Our target is a bacterial flavodoxin, a member of a family of small electron-transfer proteins. The site is built mostly from loops, rich in aromatic side chains and exposed backbone, and we approach it with a helical minibinder of 65 residues.

Here is the target: MVTLSYKKLMEVLKMEKKILVSYFSCSGVTKNVGHRIASLIEGDEYEIKPKIPYTAADLNWMDKNSRSTIEMKDASSRPEIGDTCTNMDEYDVIFVGFPIWWYVAPTIINTFLESYDFSNKTIVPFCTSGGSGVGKTDSILHQSCNDLVNWKPCKLLKSNMSDQDILNWINSLNI

And here is the starting binder: MVFETFEELMDYLRQYFSEEELEERRDLLERYFKEEPESLSKTVLSKMAQGKARAFLEALDNAPQ

Structure prediction before any mutation:
């Protein structure tokens, strides 16, 4: 029942943990999911915006020379983010959302993770995909942070998930 | 252009995929046909000629959007 799950989440919020919902999005699908999560848990939002926005040509996977293809073939690539979340240190829990690109996170997420000290914070990755797999996303993202980060497993969130399904997932995290 | 309309592309793809598989991906295919019709047409024809219909569908599902 939605009302009971909401009350449990409000009890977590009363424990004064501050929650940030961050996300990278090109088509808007991940942004919409990130906004839904933030609304459900009353978290702050931060959009990870590339300094140079991706164009349709940049996202054209059928072109071997497209920006996204080049970036994803180079695991060390670190696309630049156009701004900074200056109050990151205030948050205890950071959701990090992204579309799946070729079974993993876009490397701009590694840029994001390497831009802050997340020691003793909880990171909750979530992703959107046209496919079904999250692949090696967790292991790759963990490499961008030190061992003091409390990681939750990356969750694939389908567009047909209800608000209750999302709340059930969040409740299961014990954050 | 090999496919003059999006409907022609979809009719061609029905030789390889179910209606359900195509309907799930219709909006994305239509966007690519509008934005990058030459790339999409060449890729579709090449993959099907190589017997790689499943690989095309997987790429469509997992590529950047």
């Amino acid at each position: 029942m939605v009302t009971l799950s909401y009350k449990k989440l409000m009890e977590v919020l009363k424990m004064e943990k501050k929650i940030l919902v961050s996300y990278f999005s090109c088509s808007g699908v991940t942004k919409n999911v990130g906004h839904r999560i933030a609304s459900l848990i009353e978290g702050d939002e931060y959009e990870i915006k590339p300094k140079i926005p991706y164009t349709a040509a940049d996202l054209n996977w059928m072109d071997k020379n497209s920006r996204s293809t080049i970036e994803m073939k180079d695991a060390s690539s670190r696309p630049e983010i156009g701004d900074t979340c200056t109050n990151m240190d205030e948050y205890d829990v950071i959701f990090v959302g992204f579309p799946i690109w070729w079974y993993v996170a876009p490397t701009i997420i590694n840029t994001f993770l390497e831009s802050y000290d997340f020691s003793n914070k909880t990171i909750v990755p979530f992703c959107t995909s046209g496919g079904s797999g999250v692949g090696k996303t967790d292991s790759i993202l963990h490499q961008s942070c030190n061992d003091l980060v409390n990681w939750k497993p990356c969750k694939l969130l389908k567009s047909n998930m209800s608000d209750q399904d999302i709340l059930n997932w969040i409740n299961s995290l014990n954050i | 252009m090999v496919f003059e309309t999006f409907e022609e592309l979809m009719d061609y793809l029905r030789q390889y995929f179910s209606e359900e598989e195509l309907e799930e991906r219709r909006d994305l295919l239509e966007r690519y046909f509008k934005e990058e019709p030459e790339s999409l047409s060449k890729t579709v024809l090449s993959k099907m000629a190589q017997g790689k219909a499943r690989a095309f569908l997987e790429a469509l599902d997992n590529a950047p959007q």

Everything you will hear about structure and binding comes from computation; none of it has been measured.

At the outset, the binder's second and third helices meet target Trp61 and Met62. Its fourth helix and tail lie against target Trp61, Trp102 and Tyr103, and form backbone hydrogen bonds with Trp102, Gly130 and Gly131. Mutations are always in the binder, and each mutant is built on the best design so far.

Taken together, Glu36Asn and Glu58Ala appear to favor predicted binding strongly. Position 36, in a loop, still rests against target Asn60. Position 58, in the fourth helix, gives up its hydrogen bond to target Tyr103 and now only grazes it, while binder Thr43 loses touch with Trp61. Lost contacts hardly explain a gain; shedding negative charge may help, but we cannot separate the mutations. We keep both.

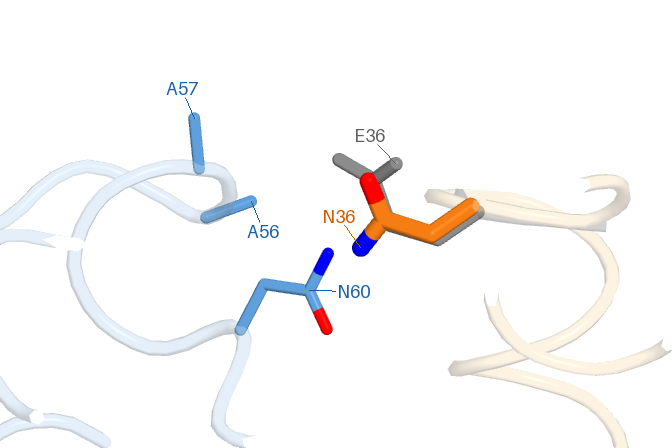
Glu36Asn beside target Ala56, Ala57 and Asn60, with the old side chain gray, the new one orange and the target's residues blue. Dashes in these pictures mark polar contacts in a single prediction; the discussion ignores those that don't recur across predictions.

What Glu35Tyr with Ser39Glu does, basically, is cut predicted binding sharply. Glu35, in the second helix, was just brushing target Ala56. Ser39, in the third, was hydrogen-bonded to target Asn60 and packed against Met62. The mutant cannot be placed reliably; perhaps glutamate is too long to do the serine's job, though the tyrosine may share the blame.

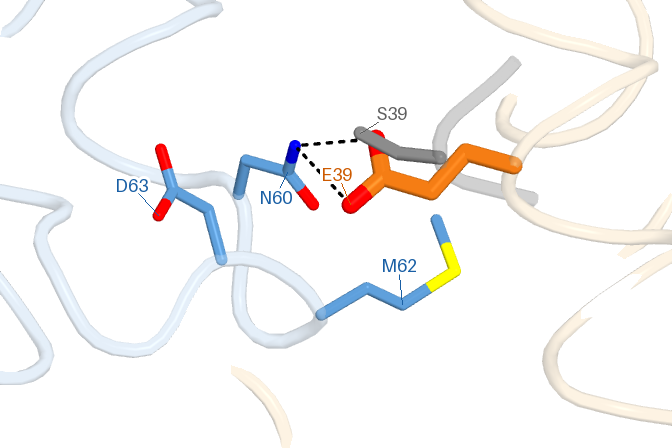
Ser39Glu with target Asn60, Met62 and Asp63.

For Asn36Gly with Ala59Gly, the computed call is much worse. Asn36 lay against target Asn60, and Ala59, in the fourth helix, against Trp61 and Trp102. No dependable complex emerges. Glycine removes those side chains and loosens the backbone, and either effect could matter.

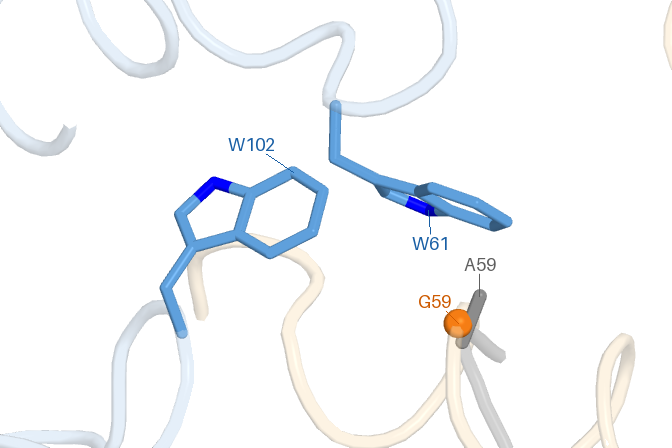
Ala59Gly with target Trp61 and Trp102.

One would expect the Phe17Tyr mutant to bind far more weakly than the best design so far. This loop residue has no steady contact with the target, yet adding a hydroxyl leaves the binding mode uncertain. The interface offers no explanation; the binder's own fold may be disturbed.

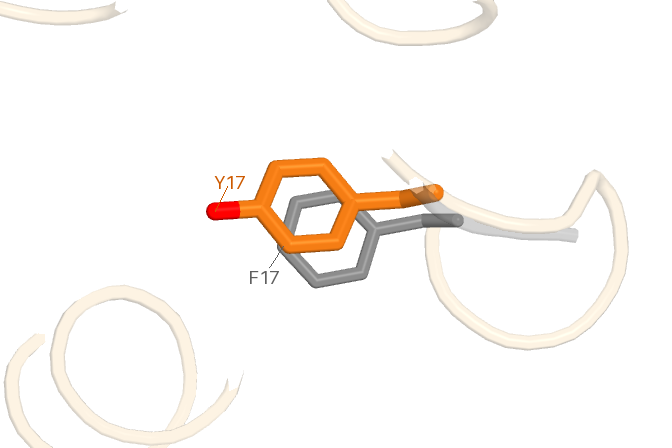
Phe17Tyr, with no target residue close enough to draw.

The Glu35Ala mutant looks, in the prediction, like a much worse binder. Either side chain only skims target Ala56, but things shift elsewhere. Binder Ser39 loses its hydrogen bond to Asn60, and Ala59 and Ala63 leave Trp102. Binder Asn62, Pro64 and Gln65 pick up contacts with target Ile100, Trp61 and Ser27, respectively, which apparently do not compensate.

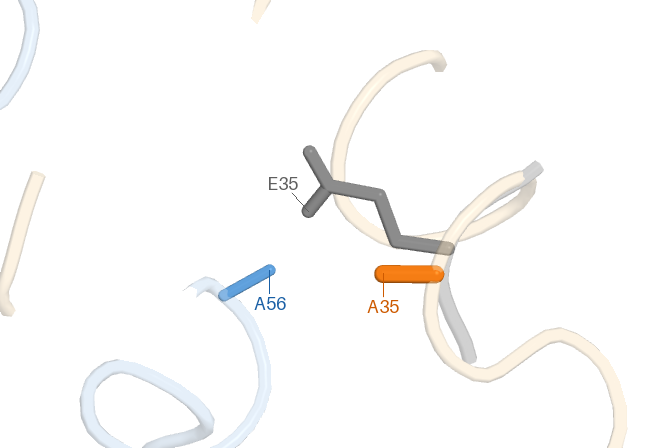
Glu35Ala next to target Ala56.

With Thr43Asp, predicted binding goes down a long way. Thr43, in the third helix, was nestled against target Met62, and the mutant finds no convincing fit. A carboxylate is probably a poor neighbor for that greasy side chain.

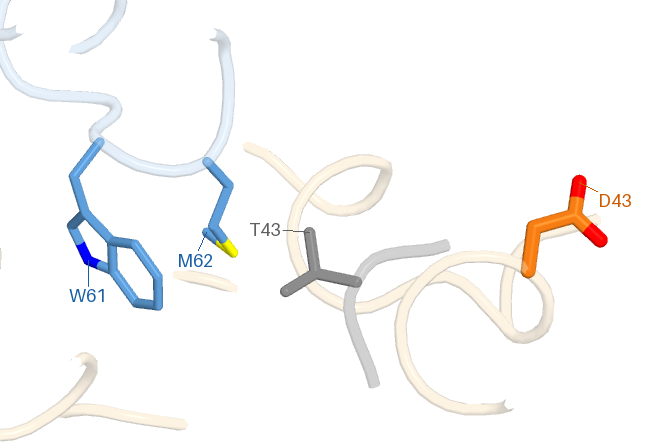
Thr43Asp laid onto the earlier design's pose, with target Trp61 and Met62.

Taken on its own, Tyr32Asn appears to favor predicted binding. The tyrosine, in the second helix, hydrogen-bonded to target Trp61 and leaned on both Trp61 and Met62. Asparagine keeps only the hydrogen bond, while new ones appear from binder Asn36 to target Asn60 and from binder Asn62 to target Ser129. The smaller residue may let the binder settle more comfortably. We carry it forward.

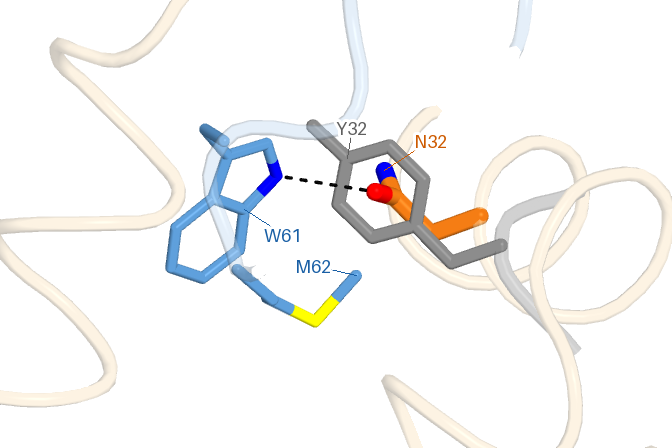
Tyr32Asn with target Trp61 and Met62.

What Glu35Arg with Leu40Phe does is greatly reduce modelled binding. By now Glu35 sits against target Ala56, and Leu40, in the third helix, against Met62. With both replaced, the binder's position is unclear. Extra bulk or the reversed charge could be responsible.

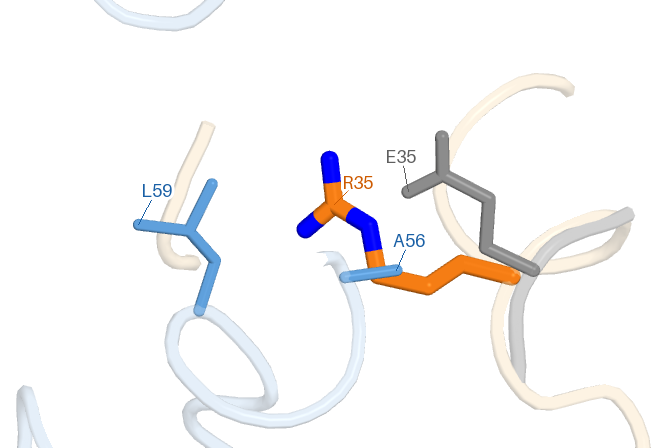
Glu35Arg laid onto the earlier design's pose, with target Ala56 and Leu59.

On Leu40Asp with Asn62Ser, the predicted verdict is far worse, and no trustworthy arrangement is found. Aspartate puts a charge where leucine met target Met62. Asn62, in the fourth helix, was touching target Tyr103 and hydrogen-bonding to Ser129 and, through its backbone, to Trp102. Serine could keep the backbone bond but may fall short of the other partners.

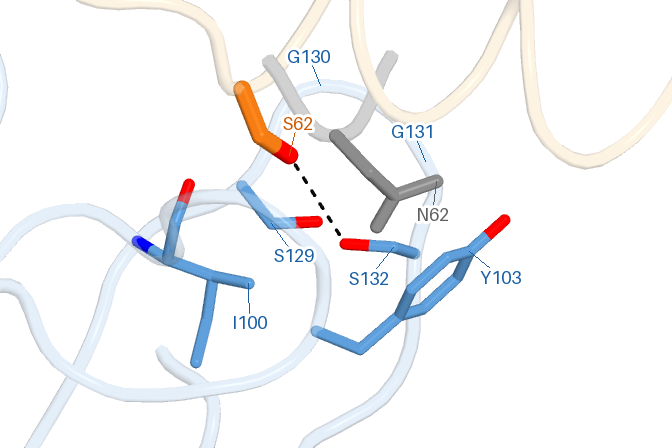
Asn62Ser among target Ile100, Tyr103, Ser129, Gly130, Gly131 and Ser132.

We would expect the Glu35Leu mutant to bind much more weakly. Glutamate was lying against target Ala56, and leucine might seem a natural partner for alanine, yet the complex becomes ill-defined. Recalling the alanine mutant, we might infer that this position prefers a polar group.

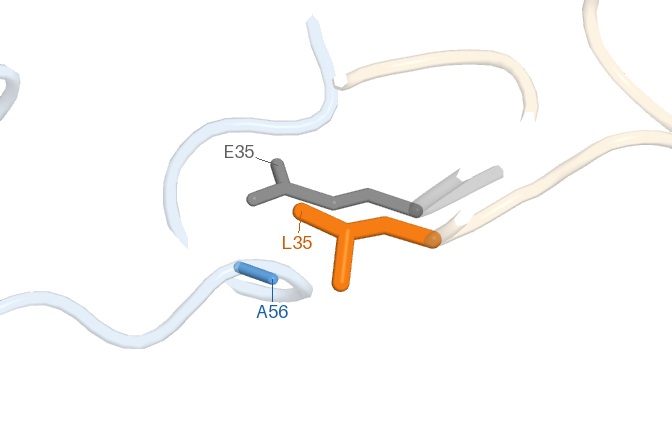
Glu35Leu next to target Ala56.

The mutant with Ser39Ala and Asp61Lys looks like a far poorer binder in the model, with no settled placement. Alanine lacks the hydroxyl that bonded to target Asn60. Asp61, in the fourth helix, was tucked against target Gly130 and Gly131, with backbone hydrogen bonds to them and to Ser129. A long, positive lysine may not suit so close an approach, though neither mutation is tested alone.

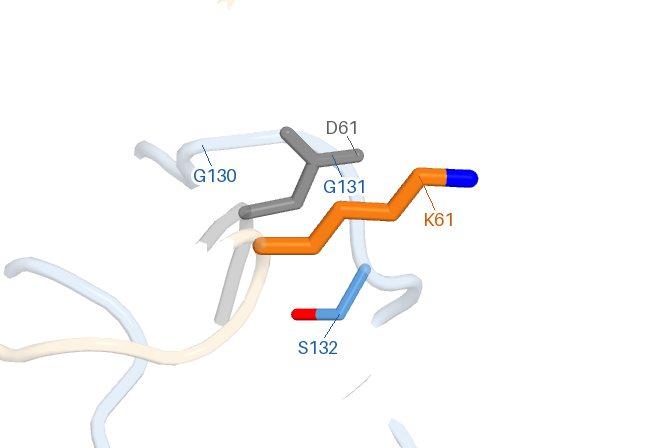
Asp61Lys with target Gly130, Gly131 and Ser132.

With Glu35Asp and Pro64Ile, computed binding drops steeply, and the docking is again uncertain. Aspartate shortens the reach toward target Ala56. Pro64, in the tail, was seated against target Ser68, Trp101 and Trp102. Proline rings pack well on tryptophans and stiffen the chain, so losing this one is a plausible cause.

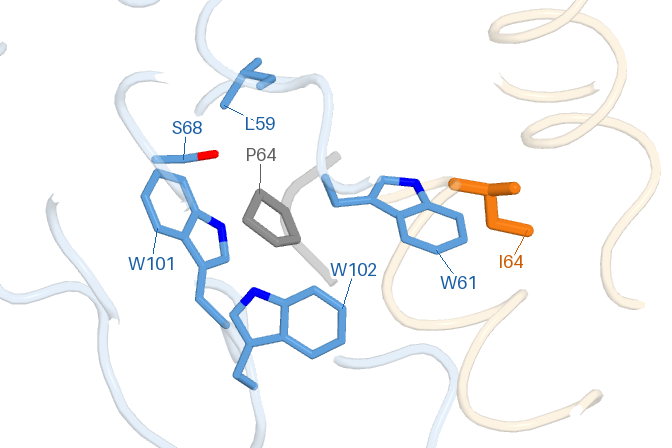
Pro64Ile laid onto the earlier design's pose, with target Leu59, Trp61, Ser68, Trp101 and Trp102.

By itself, Ser39Lys appears to disfavor predicted binding strongly. Lysine still touches target Met62 and even hydrogen-bonds to its backbone, but the serine's bond to Asn60 is gone. Binder Asn36 also leaves Asn60, and Asn62 loses its bond to Ser129. The long side chain seems to displace its neighbors.

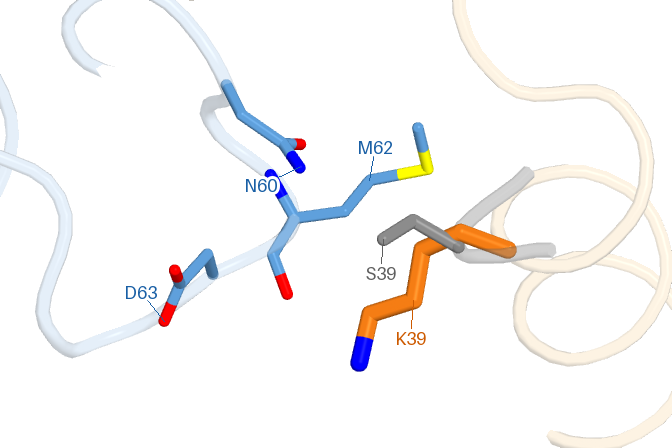
Ser39Lys with target Asn60, Met62 and Asp63.

What Glu35His with Ala59Asn does, basically, is boost predicted binding. Histidine keeps the contact with target Ala56, asparagine keeps those with Trp61 and Trp102, and binder Asn62 loses its hydrogen bond to Ser129. So the contacts do not explain the gain. Histidine does stay polar, and asparagine offers the tryptophans more surface, but we cannot credit either alone. Both are kept.

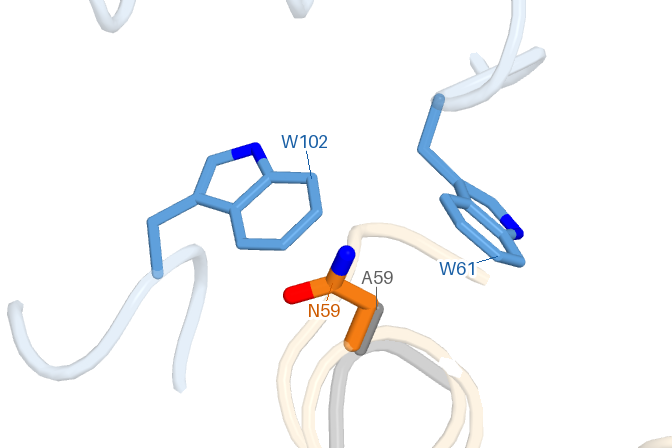
Ala59Asn with target Trp61 and Trp102.

For Asn32Tyr, the computed call is far worse. This restores the original residue in place of the asparagine that hydrogen-bonds to target Trp61, and the binder no longer docks convincingly. Tyrosine was accommodated earlier, so its bulk may be harder to fit alongside His35 and Asn59.

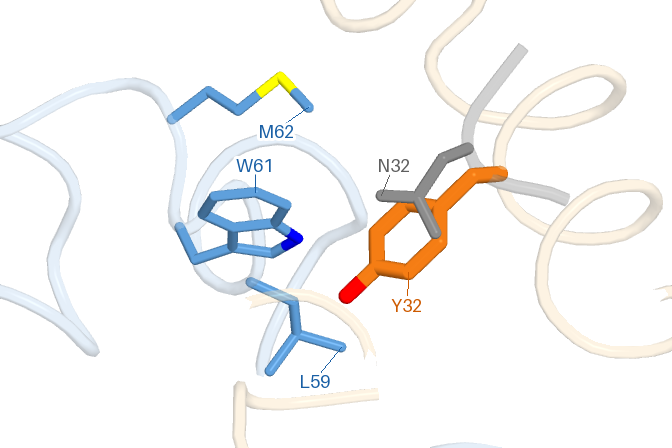
Asn32Tyr with target Leu59, Trp61 and Met62.

One would expect the mutant with Arg31Tyr and Ala63Gln to bind far less tightly. Position 31, in the second helix, trades a glancing contact with target Ser27 for one with Leu59. In the tail, glutamine keeps alanine's packing against target Trp61 and Trp102 and adds a hydrogen bond to Trp102. Binder Pro64 gains Leu59, and Gln65 bonds to the backbone of Ser27. But binder Asn59 comes off Trp102 and Leu60 off Trp61, and that packing may be worth more.

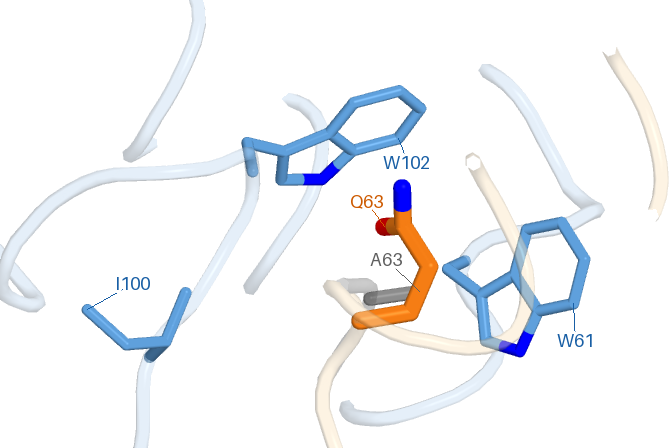
Ala63Gln with target Trp61, Ile100 and Trp102.

Our best design overall, then, carries Tyr32Asn, Glu35His, Glu36Asn, Glu58Ala and Ala59Asn. It is predicted to bind far better than the start, with a confidently modelled interface.

Here is its sequence: MVFETFEELMDYLRQYFSEEELEERRDLLERNFKHNPESLSKTVLSKMAQGKARAFLANLDNAPQ

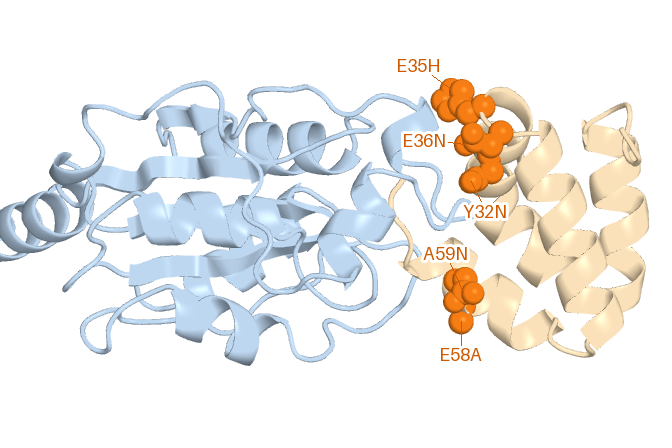
The final complex, with the target pale blue, the binder pale orange and the side chains that differ from the start as orange spheres.

So what does this target want? The predictions favor covering its Trp61 and Trp102 with binder Phe56, Asn59, Leu60, Ala63 and Pro64, while Asp61 and Asn62 present backbone to the target's Gly130, Gly131 and Trp102. They favor uncharged side chains, Leu40 and Thr43, against target Met62. They also favor compact polar residues: Asn32 bonding to target Trp61, Asn36 and Ser39 bonding to Asn60, and His35 beside Ala56. The hydrogen bond from position 58 to target Tyr103 seems dispensable.

They argue against long side chains at 39, aspartate near Met62, tyrosine at 32 or 17, and alanine or leucine at 35. More tentatively, since these came in pairs, avoid glycine at 36 and 59 and leave positions 61 to 64 alone. And be wary of a new hydrogen bond that comes at the cost of packing against the tryptophans.